User: The target is ribosomal protein bL9 from Spiroplasma, and the starting design is a 94-residue minibinder.

Target sequence: MKVILLNEVKNLGKINQVVEVSDGYAKNYLFPNKLAVSATEDALKVNKKIKADEKEMALEKIKYYQSIKSDLEKLTLEFYLNSKDGKVANAISAKQICAYLHFNFGIELDKHKFVNFKPIKALGTTEVTVKLYSDVLAKFKIKVSEK

Starting design: MEEKLKKLIEEILEYIRVYPSDPESEETKKKYMEIVKKLREITDELDLTDEQKEKIKKELRKAEEAAENGEDGDGVMLELLLKLFELIMEFLAQ

How does the design sit on the target?

Expert: Every structure and binding outcome here is predicted from a model, not measured. Binder helices 1 and 4 meet a target helix, surrounding its Phe103 with Ile9, Ile12, Leu13, Ile16, Leu82 and Phe85. Binder Arg17 pairs backbones with Tyr80 in a target strand, while binder Glu27 and Glu79 form salt bridges with target Lys147 and Lys95, respectively. Each mutant is compared with the parent sequence, the best design up to that point.

User: What does S21G do?

Expert: Predicted binding is greatly reduced. Ser21, in a binder loop, only grazes target Tyr80, Asn90 and their neighbors, yet the mutant cannot be placed reliably. Such light contacts don't explain the loss, though glycine may loosen the loop.

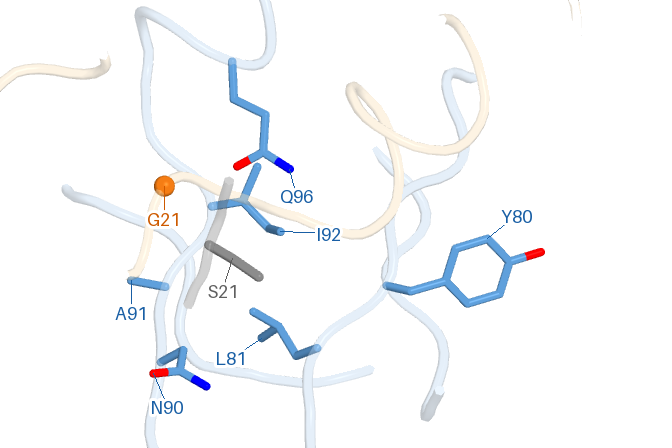
S21G overlaid on the parent pose, with the old residue gray, the new one orange, and target residues including Tyr80 and Asn90 blue. Each close-up shows one of several predicted models, with close polar atoms joined by dashes; only those that persist from model to model count as bonds in the text.

User: And V18D with D22Q?

Expert: Computed binding goes down sharply, with no convincing complex. In the parent sequence, Val18 on helix 1 rests against target Tyr80 and Lys147, and loop residue Asp22 hydrogen-bonds to target Asn82. Burying a charge against the ring could be costly, but either edit may be responsible.

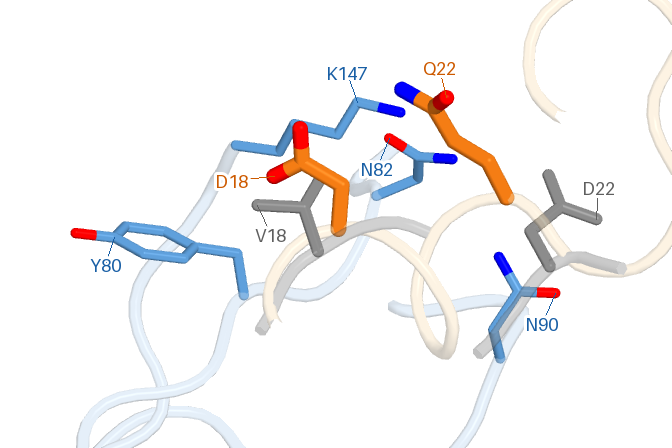
V18D and D22Q overlaid on the parent pose, near target Tyr80, Asn82, Asn90 and Lys147.

User: How does R17F fare?

Expert: It is computed to be very unfavorable, leaving the binder's position uncertain. Arg17 on binder helix 1 lies along target Phe79, Tyr80 and Tyr100 and hydrogen-bonds to the backbone of Glu78. A rigid ring probably fits poorly where that long, flexible side chain runs.

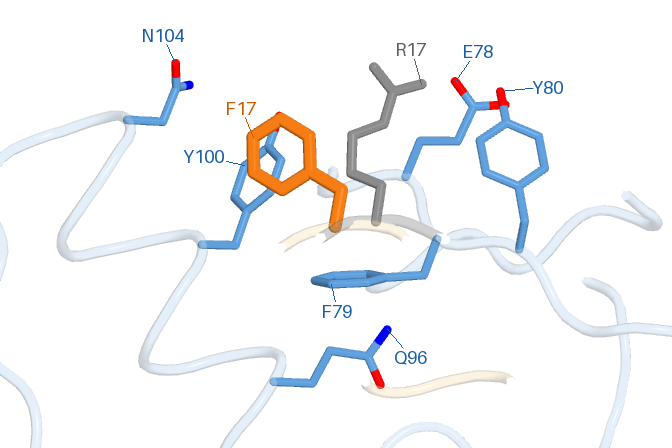
R17F overlaid on the parent pose, near target Glu78, Phe79, Tyr80 and Tyr100.

User: What about V18G?

Expert: Predicted binding is strongly reduced, and no dependable pose emerges. Glycine removes the side chain that meets target Tyr80 and Lys147. This single edit suggests that valine's nonpolar bulk matters, consistent with the V18D mutant.

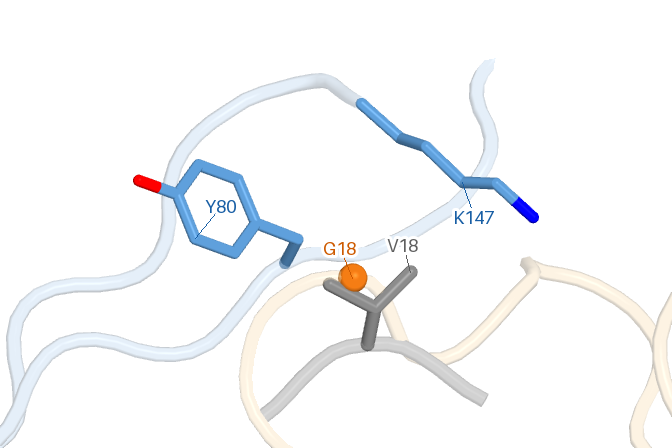
V18G overlaid on the parent pose, beside target Tyr80 and Lys147.

User: What happens with L13K and P20G?

Expert: Predicted binding is essentially unchanged, so neither edit is kept. On binder helix 1, Lys13 retains leucine's contacts with target Phe103 and Asn104 but loses Tyr100, and Gly20 only brushes target Gln96, where proline nestled. Binder Ser21 gains a hydrogen bond to the target backbone at Tyr80 as Arg17 loses its own at Glu78, so the changes may offset one another.

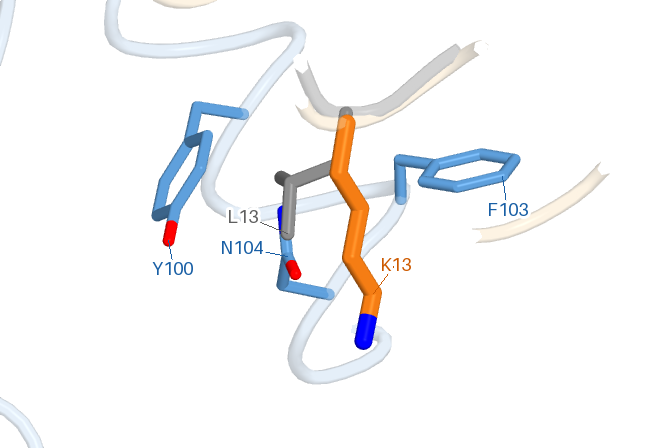
L13K beside target Tyr100, Phe103 and Asn104.

User: And D74W with F85L?

Expert: Computed binding goes down steeply, with no trustworthy placement. In the parent sequence, loop residue Asp74 makes a backbone hydrogen bond with target Lys95, and Phe85 on helix 4 touches target Phe103. Tryptophan may crowd the loop, or leucine may cover the ring less well; the mutant cannot separate these effects.

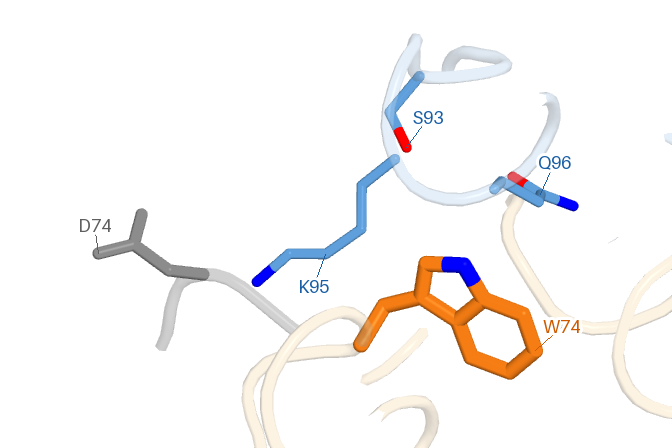
D74W overlaid on the parent pose, near target Ser93, Lys95 and Gln96.

User: What does I9K do?

Expert: Predicted binding is greatly improved, and this mutant becomes the parent sequence. Isoleucine and lysine both lean on target Phe103 from helix 1, so the contacts don't explain the gain. Possibly lysine suits the edge of the patch, laying its carbon chain on the ring while its charge stays in water.

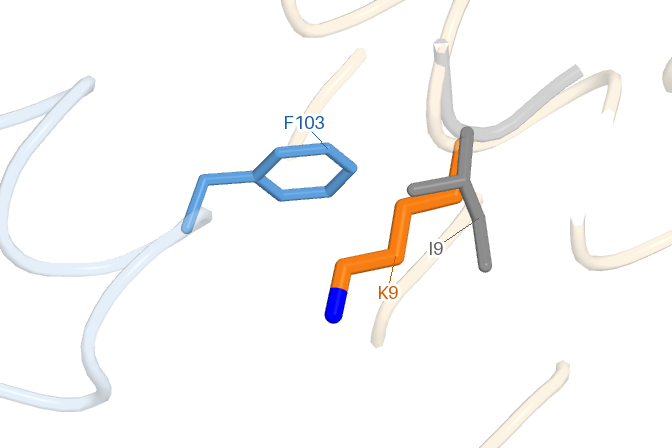
I9K beside target Phe103.

User: How about L13A with E79V?

Expert: Predicted binding is about the same, and the parent sequence stays. Binder Ala13 still reaches target Phe103, but no longer Tyr100 or Asn104. On helix 4, Val79 gives up glutamate's salt bridge with target Lys95. Neither original side chain seems essential, although opposing effects could cancel.

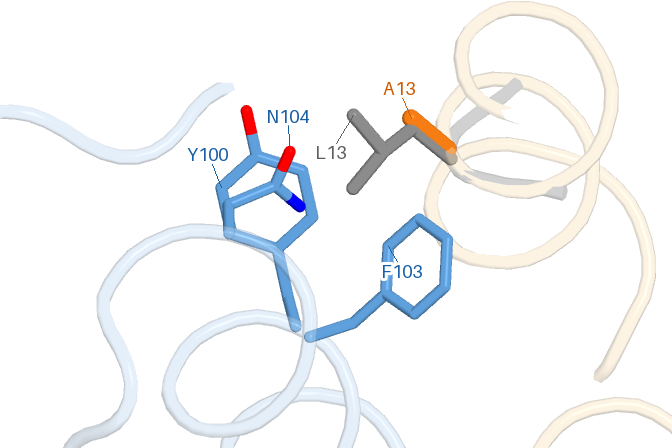
L13A beside target Tyr100, Phe103 and Asn104.

User: And L82I?

Expert: Computed binding goes up, and the edit joins I9K in the parent sequence. Like leucine, Ile82 on binder helix 4 sits against target Ala99 and Phe103. With the same partners, branching closer to the backbone may simply give a snugger fit.

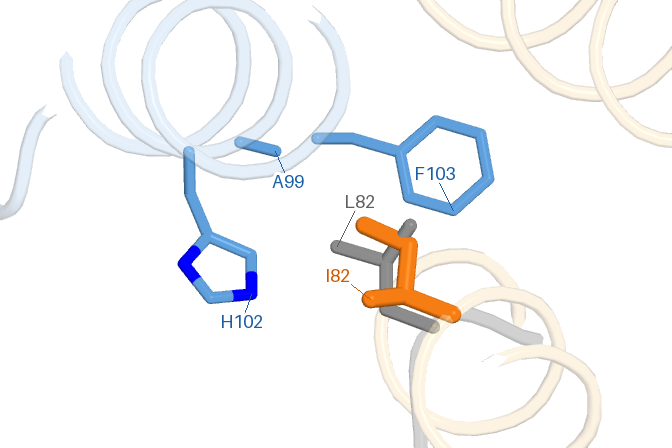
L82I near target Ala99, His102 and Phe103.

User: What about I82A?

Expert: That edit is computed to be highly unfavorable. Alanine keeps the contact with target Phe103 but falls short of Ala99, and binder Glu79 stops packing against target Lys95. A lone methyl group probably leaves this hydrophobic space underfilled.

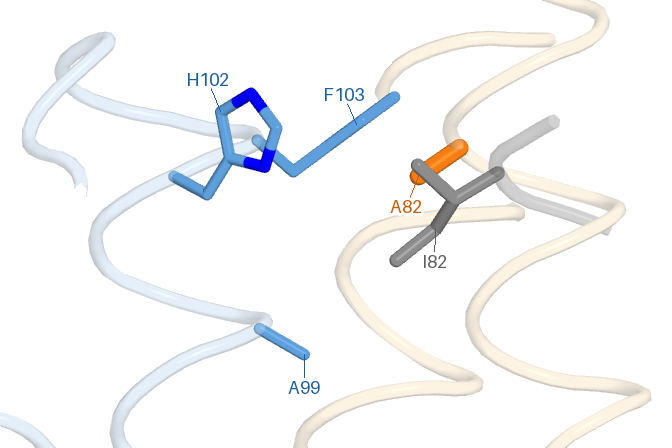
I82A near target Ala99, His102 and Phe103.

User: How does L78R compare?

Expert: Predicted binding is much reduced. On binder helix 4, Arg78 keeps leucine's contact with target Ala99 and adds Gln96. Binder Asp74 now rests on target Lys95, but Glu79 loses its salt bridge to that lysine. Since the E79V mutant tolerates losing the bridge, a bulky positive group near Lys95 is the likelier problem.

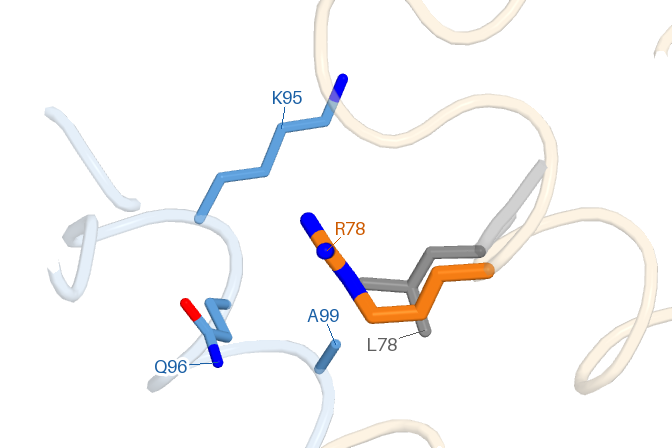
L78R near target Lys95, Gln96 and Ala99.

User: What do K9E and Y19R do together?

Expert: Computed binding goes down a long way. On binder helix 1, Glu9 still touches target Phe103. Where binder Tyr19 skimmed target Lys147, Arg19 pairs backbones with target Tyr80 and Asn82 and contacts Leu81, Asn90 and Gln96. Binder Pro20 trades target Gln96 for Asn90, and target Lys147 switches its salt bridge from binder Glu27 to Glu14. Either the charge reversal or this rearrangement could outweigh the added contacts.

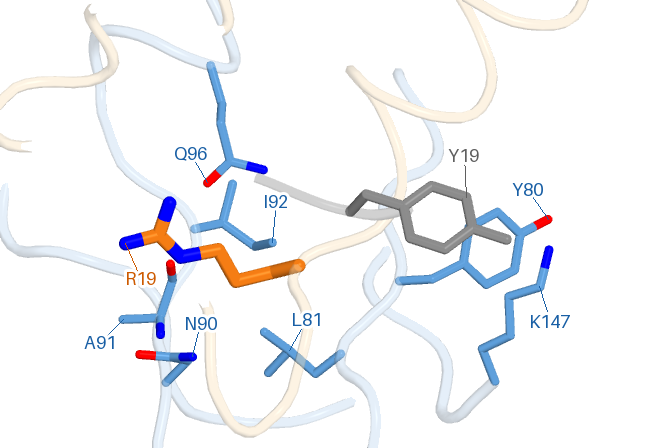
Y19R among target Tyr80, Leu81, Asn90, Gln96 and Lys147.

User: And P20G with L78I?

Expert: The pair is computed to be favorable, and both edits enter the parent sequence. Binder Gly20 largely releases target Gln96, while Ile78 settles against it in place of leucine's partner, Ala99. Binder Ile16 also leaves Ala99. Meanwhile, binder Lys9 gains a hydrogen bond to the backbone of target Phe103, and binder Asp74 gains one to target Ser93 and packs against Lys95. These additions may explain the improvement, but neither edit is tested alone.

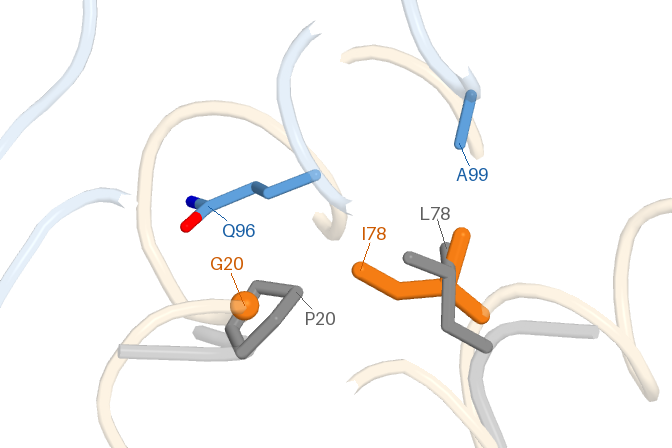
L78I and P20G near target Gln96 and Ala99.

User: What about I12L with D74R?

Expert: Predicted binding is reduced. Leu12 on binder helix 1 preserves the contact with target Phe103, though binder Lys9 loses its hydrogen bond there. Arg74 gives up aspartate's bonds to target Ser93 and Lys95, hardly reaching the serine. That lysine's surroundings plausibly prefer a short acidic group, but I12L may share the cost.

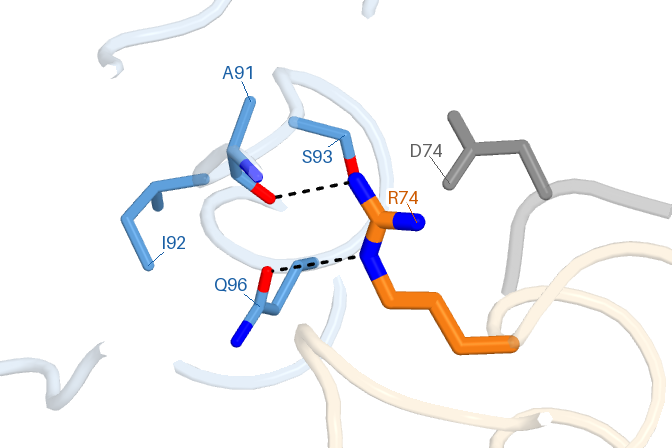
D74R near target Ala91, Ile92, Ser93 and Gln96, with the parent binder overlaid on the mutant pose.

User: What does I82F do?

Expert: Computed binding goes down markedly. Binder Phe82 keeps target Phi103's neighbor His102 and Phe103 itself in contact, but leaves Ala99. Binder Glu86 loses its hydrogen bond and packing with His102, and binder Lys9 loses its bond to Phe103. The ring appears too large for a space that alanine seems to underfill.

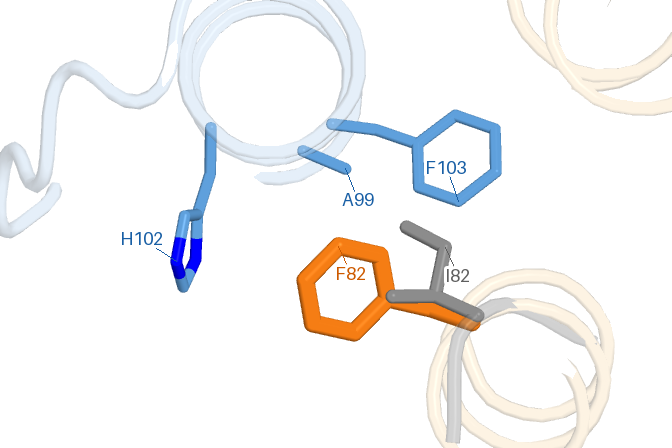
I82F near target Ala99, His102 and Phe103.

User: Which design ranks highest overall?

Expert: The mutant carrying I9K, P20G, L78I and L82I does. Its interface is confidently modeled, and predicted binding is greatly improved over the start.

Its sequence: MEEKLKKLKEEILEYIRVYGSDPESEETKKKYMEIVKKLREITDELDLTDEQKEKIKKELRKAEEAAENGEDGDGVMIELLIKLFELIMEFLAQ

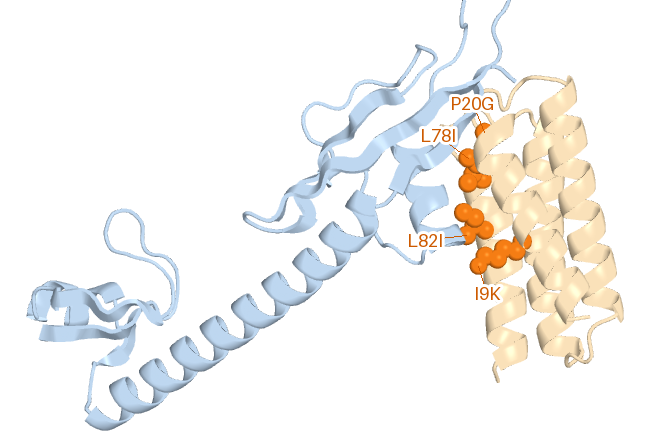
The final complex, with the target pale blue, the binder pale orange, and side chains that differ from the start as orange spheres.

User: What does this target want from a binder?

Expert: The predictions favor enclosing target Phe103 with largely nonpolar binder side chains, including Ile12, Ile16, Ile82 and Phe85, with lysine preferred to isoleucine at position 9. Position 82 is sensitive to size and shape: isoleucine outranks leucine, while alanine and phenylalanine fall far behind. Near target Tyr80, they favor keeping the binder's long Arg17, nonpolar Val18 and small, polar Ser21. Near target Lys95 and Gln96, they favor the binder's acidic Asp74 and nonpolar Ile78 alongside Gly20, although that evidence comes from paired edits.

Binder positions 13 and 79 appear more forgiving. The predictions argue against glycine at 18 or 21, phenylalanine at 17, arginine at 78, and probably bulky replacements at 74.